User: The target is a DUF1492 domain-containing protein from a Clostridiales bacterium: MSRISEKKPTYNIKNELSQYRHIKYELQLLRSELRELETLREAAAALKGKEHPESDTADFDSRISKLEDSIKTRMDELISKYERIERYIESIDIPFIRSAMKHRFLYGKTWQQTAFALGEYDEQYARKRCERYMKLNGQL

The starting binder is an antibody Fv: VH: QVQLVQSGAEVKKPGASVKVSCKASGYIDMDEVIHWVRQAPGQGLEWMGEIDPQSGEANYNEKFKSRVTMTRDTSTSTVYMELSSLRSEDTAVYYCARLYLPIMFDLWGQGTTVTVSS VL: DIQMTQSPSSLSASVGDRVTITCRASQGKHLFHAWYQQKPGKAPKLLIYSDSRQPTGVPSRFSGSGSGTDFTFTISSLQPEDIATYYCQQGLYLRFTFGQGTKLEIK

This is the structural model for those sequences.
Amino acid sequence: MSRISEKKPTYNIKNELSQYRHIKYELQLLRSELRELETLREAAAALKGKEHPESDTADFDSRISKLEDSIKTRMDELISKYERIERYIESIDIPFIRSAMKHRFLYGKTWQQTAFALGEYDEQYARKRCERYMKLNGQL
Amino acid sequence: QVQLVQSGAEVKKPGASVKVSCKASGYIDMDEVIHWVRQAPGQGLEWMGEIDPQSGEANYNEKFKSRVTMTRDTSTSTVYMELSSLRSEDTAVYYCARLYLPIMFDLWGQGTTVTVSS
Amino acid sequence: DIQMTQSPSSLSASVGDRVTITCRASQGKHLFHAWYQQKPGKAPKLLIYSDSRQPTGVPSRFSGSGSGTDFTFTISSLQPEDIATYYCQQGLYLRFTFGQGTKLEIK
């Protein structure tokens, strides 16, 4: 169990593309967290008329707003990355490489499944062509 | 190709209920949150609520919360919106729509016209 | 709740004209705006999302811009098939509000 967050390694296009399928899941979790914060704010507002001096609603709202802002900032970043990954792959002008990249990174298939979907090529051929492309085109 | 296909037009009397269905077709089943939006004649779009077809969890616009129920049937990839205690001002076209990247509605059903008349 | 003011409510323009529609939210950060086109008898169609981005297949004459609370939708050269009602939409990921619409006509 990690007790501190680990720093991400340096930028790598393959690592960025591998995140695509996880982004929708992470966005769903973050949306659920935002809903929980909204519920908490509504509950605090409902208690305002009970005159609780130690529960200043202005300070409480400020704390909730900071958490919401942090979550929304992360969601903004994830959406931007998701769209950049799609654009990177759709901009590939070599049909074989574009199809292989879609199967591998957008549809979540293994290199073996990707090669099979593309016909008689073995997984080494598809994988090596895509890796060469990424080495030459390493920026989202 | 994914489509959202809605049930046909309904004519109802005040006080009745209406249940509109929205079915996903194609290989991609309903794994995205489905929203309901209505449009009264000559009026704009009004968000009513959402349902997660996987969990069945629904969240409603407060305006409709006492009268609306959203449900799903995973075996048929279908969600439903039921609006009770109908009034003439509920006359509208009711759309289902898929929320994509929790910011936009990229896929819409064809709409279901509900007419409430005495 | 965040309120949206879309203007104008109706607009008449000639083919080839530049058309501009504005949308103002009452307040908020991290607002995402989308713009929809709705032709009579049809469901809305997404044209612009994330303030300025287009789905694949949307003609380049449609664009969006803006940030914070003020957003602008532009048709650079109006075509006859652009007759429609246009809606802005904003959301804070949980709640979604549409503008009241702009009816665009050719004249």

Where do they meet?

Advisor: On a largely helical surface, where basic K24, R31 and R35 and acidic E38, D76 and E83 accompany hydrophobic L27, L34, I79 and Y82. Target residues have no prefix, H: and L: mark the antibody's heavy and light chains, and numbering is sequential along each chain. Every structure and every shift in binding here is a computed prediction, unconfirmed by measurement.

User: What does H:E32D/H:L99D do to the starting design?

Advisor: It ranks about the same, so neither mutation is kept. The shorter acid at H:32 preserves the salt bridge with K24, and H:D99 forms one with R31, which the leucine only grazed. Elsewhere, H:I103 loses its packing against I79, possibly offsetting the gain.

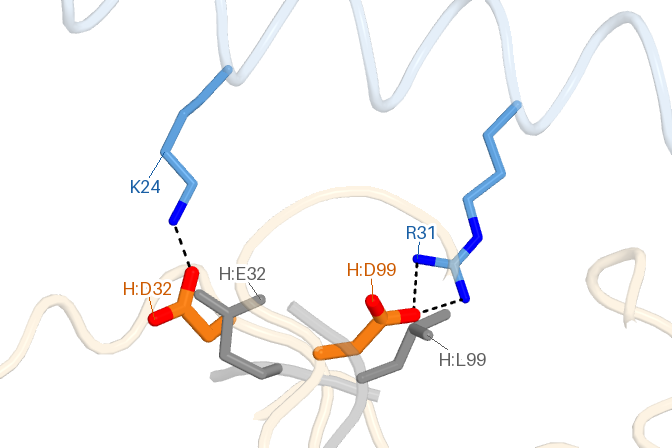
H:E32D/H:L99D with target K24 and R31, showing old side chains in gray, new ones in orange and target residues in blue. Dashes in these pictures mark polar contacts in a single prediction; the text follows the consensus of the predictions, so the two can differ.

User: And L:F32I/L:F96L?

Advisor: The modelled interaction gets weaker. L:F32 in CDR-L1 lies against D76 and I79, whereas isoleucine merely brushes K72. L:96 hardly reaches R31 with either side chain. Losing the broad ring at L:32 is a plausible cause, though the pair is not separated.

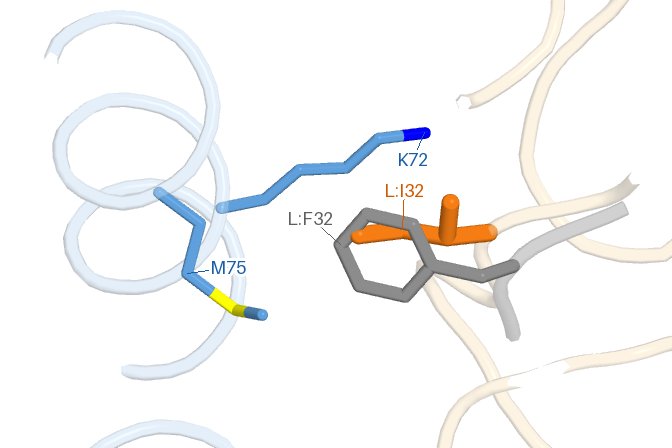
L:F32I with target K72 and M75, the old binder overlaid on the new pose.

User: How does H:L101Y/L:Y93F fare?

Advisor: It ranks lower than the start. In CDR-H3, H:Y101 adds I79 to the leucine's contact with Y82. In CDR-L3, however, L:F93 lacks the hydroxyl to hydrogen-bond with D76. It also loses the backbone bond to R31 and leaves K72, M75 and I79 for L34 and E38, which may outweigh the added packing.

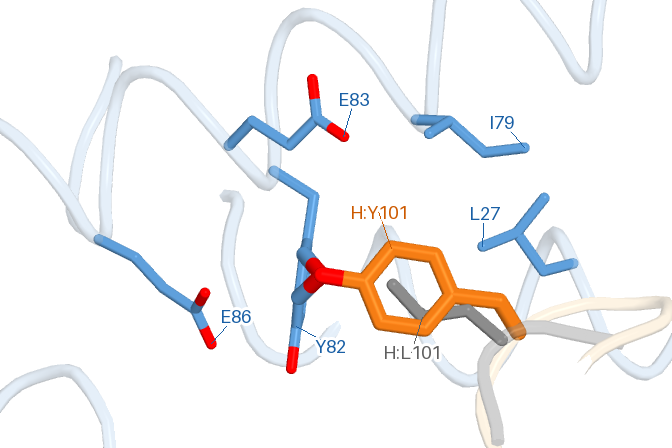
H:L101Y with target L27, I79, Y82, E83 and E86.

User: What about H:L99Y/L:Y49F/L:R53T/L:L94N?

Advisor: This is expected to be a much weaker binder. Its pose is too uncertain to read new contacts from. The mutations remove the groups that L:Y49 and L:R53 use to bond with E83, along with the leucine resting on R31, L34 and R35, but no single one can be blamed.

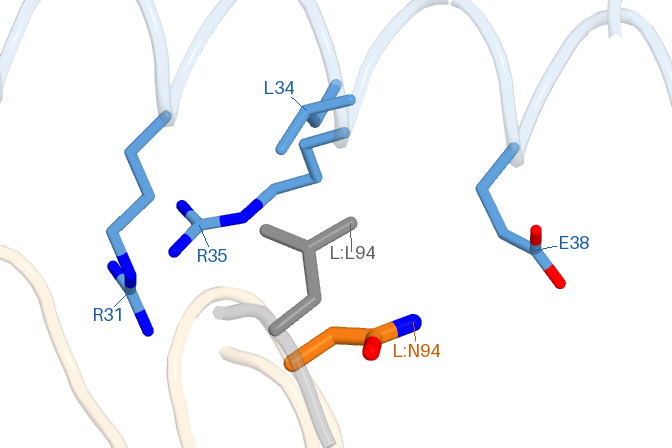
L:L94N with target R31, L34, R35 and E38.

User: What happens with H:A58T/H:L99D/H:Y100L/L:L94K?

Advisor: The modelled interface improves, making this the current lead. L:K94 trades the leucine's packing for a salt bridge with E42 and a hydrogen bond to T39, while H:D99 again pairs with R31. H:L100 gives up the tyrosine's hydrogen bond and packing with Y82, and H:58 has no lasting target contact either way. Better charge matching probably helps, although H:L99D brought no net gain in the first round's combination.

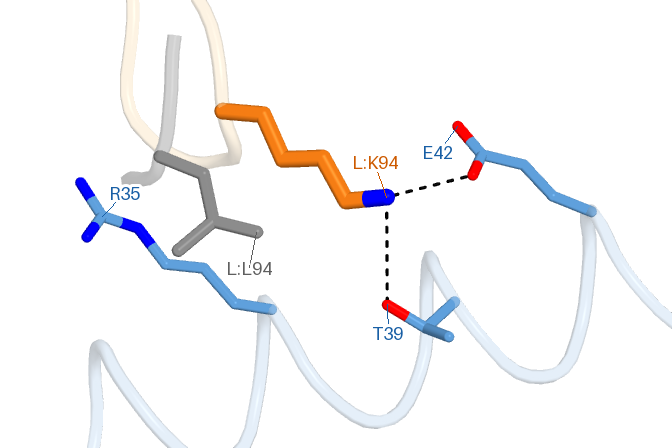
L:L94K with target R35, T39 and E42, the old binder overlaid on the new pose.

User: On that lead, what does H:P102T/L:S50T do?

Advisor: The ranking is essentially unchanged, and the current lead stays. H:T102 keeps the proline's contact with M75 but loses L27 and R31. In CDR-L2, threonine's extra methyl lets L:50 settle against I79, so losses and gains may cancel.

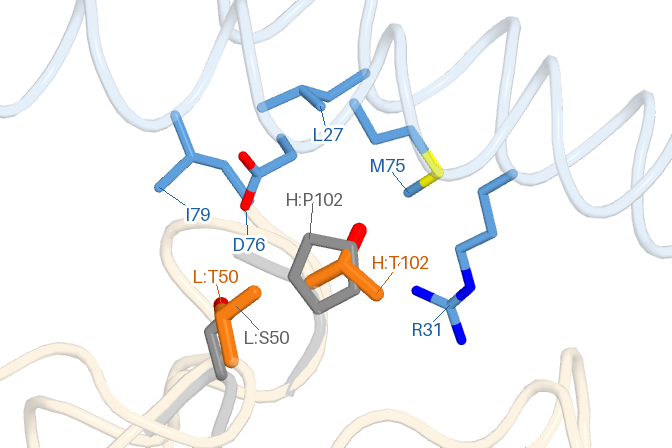
H:P102T/L:S50T with target L27, R31, M75, D76 and I79.

User: And H:L100F/H:P102F/L:L31K/L:Y49P?

Advisor: The modelled interface deteriorates sharply, and no reliable pose emerges. In the current lead, H:P102 fits against L27, R31 and M75, L:L31 against L34 and K72, and L:Y49 bonds to E83. Bulky rings in CDR-H3, a lysine near K72 or a proline in the framework could each be disruptive.

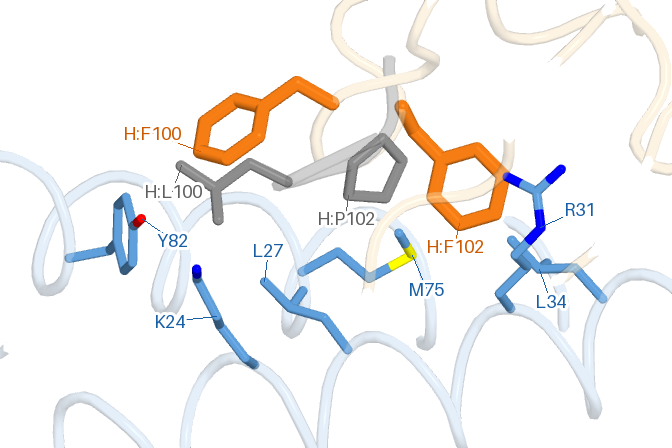
H:P102F/H:L100F with target K24, L27, R31, L34, M75 and Y82.

User: How about H:D29N/L:Y49N?

Advisor: That pair ranks lower. Neutralizing H:D29 in CDR-H1 removes its salt bridge with R21, while L:N49 still hydrogen-bonds to E83. The missing charge may matter, but so may indirect losses, including the hydrogen bonds from L:R53 to S80 and from L:K94 to T39.

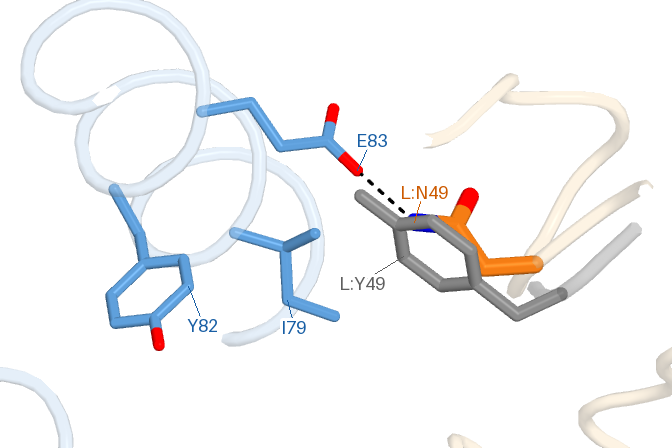
L:Y49N with target I79, Y82 and E83.

User: What comes of H:P102A/L:L92P?

Advisor: The modelled interaction gets stronger, and both mutations carry forward. H:A102 contacts Q28 and R31 in place of L27, R31 and M75, and L:92 moves from L34 to R31. Nearby, H:L101 gains packing on K24, H:I103 on I79 and H:M104 on Y82, suggesting that CDR-H3 as a whole sits better against the helices.

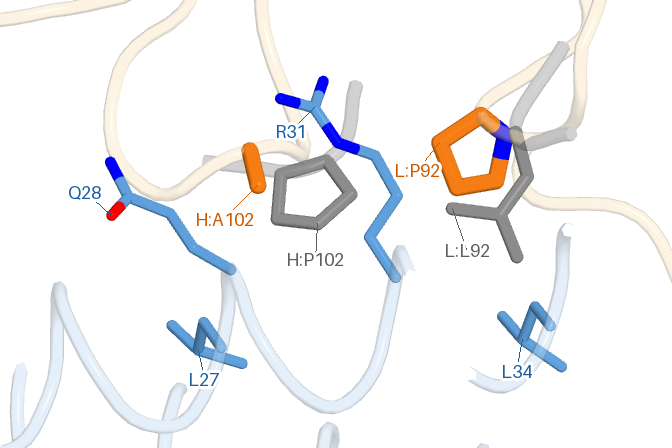
H:P102A/L:L92P with target L27, Q28, R31 and L34, the old binder overlaid on the new pose.

User: What does H:I28V/L:L31G change?

Advisor: Predicted binding holds about level, so neither is adopted. Valine at H:28 packs against Y107 as isoleucine does. Glycine at L:31 loses the backbone hydrogen bond to K72, and L:D51 loses its salt bridge to that lysine. The contacts do not explain why this costs so little.

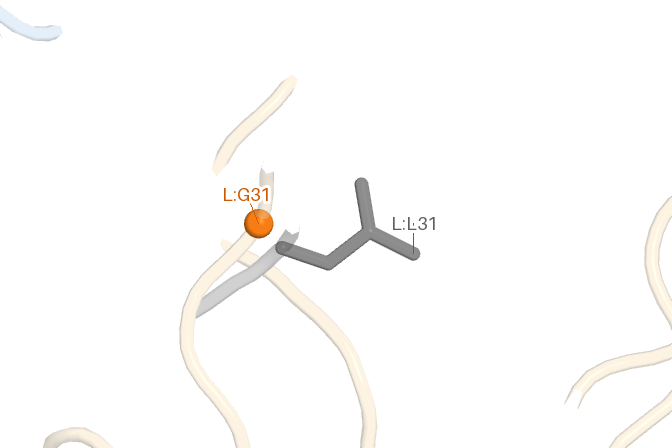
L:L31G, with no target residue near enough to draw.

User: And H:L101N/L:Y93N?

Advisor: The result is expected to be a weaker binder than the current lead. H:L101 spans Y20, K24, L27 and Y82, but asparagine retains only L27 and Y82. L:N93 keeps the backbone bond to R35 while losing the ring's packing on L34 and E38. Small polar side chains probably cover these surfaces less well.

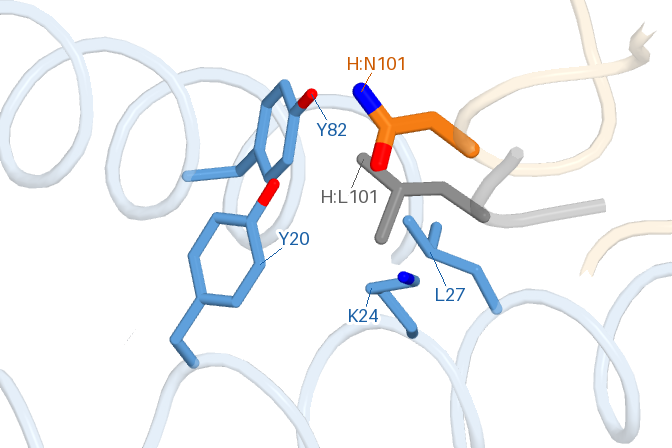
H:L101N with target Y20, K24, L27 and Y82.

User: How does H:A102T/L:P92N turn out?

Advisor: It ranks higher and becomes the current lead. H:T102 keeps the alanine's contacts with Q28 and R31, while L:N92 leaves R31 to pack against E38 and hydrogen-bond with it. H:E50 also gains a salt bridge with R31, and L:K29 a hydrogen bond to S65. Threonine at H:102 brought no net gain alongside L:S50T, which points tentatively to the asparagine or the combination.

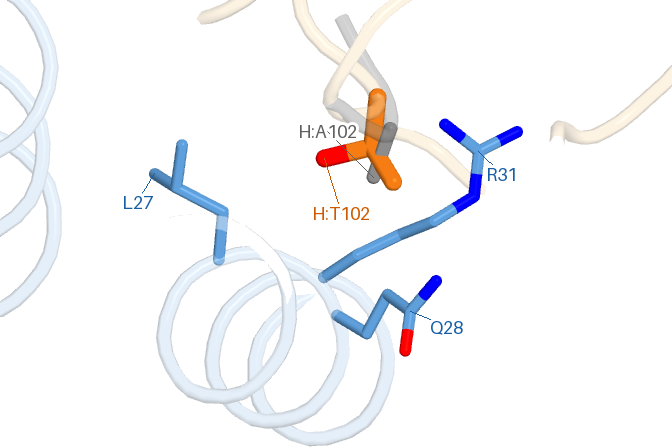
H:A102T with target L27, Q28 and R31.

User: What about L:K29Y/L:F96L?

Advisor: The modelled interaction gets far weaker. L:K29 forms a salt bridge with D69 and bonds to S65, and the uncharged tyrosine abandons both to lie against R41. That loss is a likely cause. Yet L:F96L, though without a steady target contact, also appeared in an earlier weaker design and might disturb how the two chains pack together.

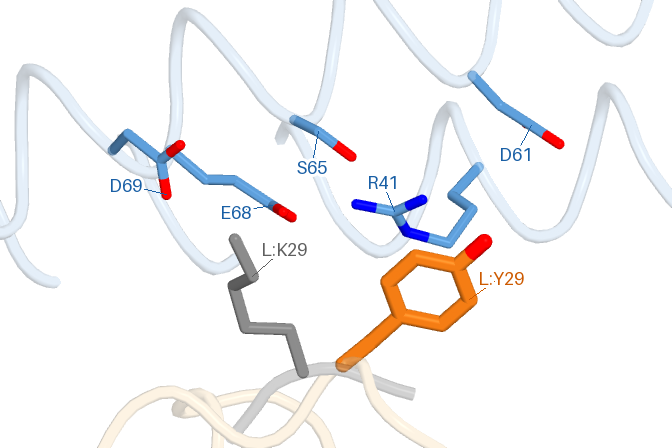
L:K29Y with target R41, D61, S65, E68 and D69.

User: And H:M30T/L:F32Y?

Advisor: There is no clear change in rank, so the current lead stands. Neither position holds a steady target contact before or after, L:F32 having lost those it made at the start. Elsewhere, H:D31 gains a salt bridge with R21 while L:R53 loses one with D76.

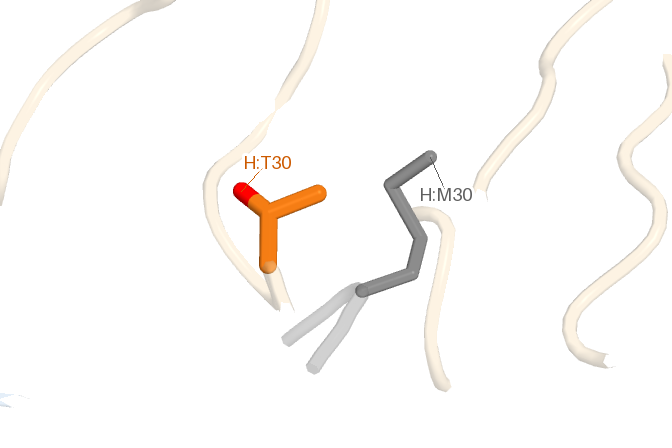
H:M30T, with no target residue near enough to draw.

User: Which design is best overall?

Advisor: The lead from the H:A102T/L:P92N round, which ranks far above the start and has a confidently predicted interface. It carries H:A58T/H:L99D/H:Y100L/H:P102T/L:L92N/L:L94K.

Its sequence is: VH: QVQLVQSGAEVKKPGASVKVSCKASGYIDMDEVIHWVRQAPGQGLEWMGEIDPQSGETNYNEKFKSRVTMTRDTSTSTVYMELSSLRSEDTAVYYCARDLLTIMFDLWGQGTTVTVSS VL: DIQMTQSPSSLSASVGDRVTITCRASQGKHLFHAWYQQKPGKAPKLLIYSDSRQPTGVPSRFSGSGSGTDFTFTISSLQPEDIATYYCQQGNYKRFTFGQGTKLEIK

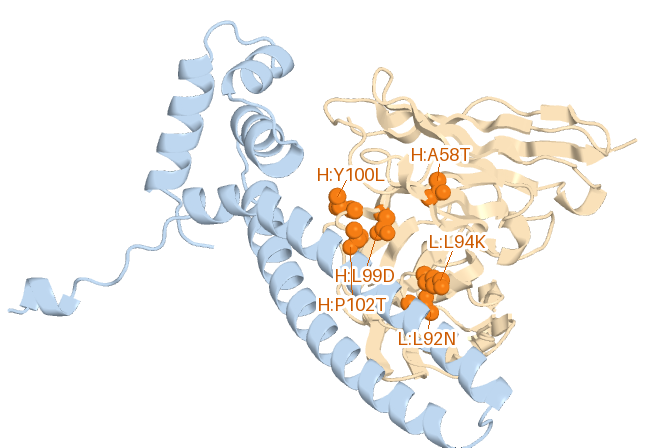
The whole final complex, with the target pale blue, the binder pale orange and side chains that differ from the start as orange spheres.

User: So what does this target want from a binder?

Advisor: The predictions favor matched charges around a hydrophobic center. On the heavy chain, acids meet the target's bases: H:D29 pairs with K109, H:D31 and H:E32 with K24, and H:E50 with R31 and R35. On the light chain, bases meet its acids: L:K29 pairs with D69, L:R53 with D76 and E83, and L:K94 with E42. L:Y49 and L:N92 add hydrogen bonds to E83 and E38.

In the center, the models favor leucine at H:101, hydrophobic H:I103 and H:M104 against L27, I79 and Y82, a compact residue at H:102, and tyrosine at L:93 against R31, L34 and M75.

They disfavor removing the charges at H:29, L:29 or L:53, putting asparagine at H:101 and L:93, adding bulky rings to CDR-H3, and replacing L:Y49 or L:F96. Every round changes several residues together, so these position-by-position preferences remain inferences.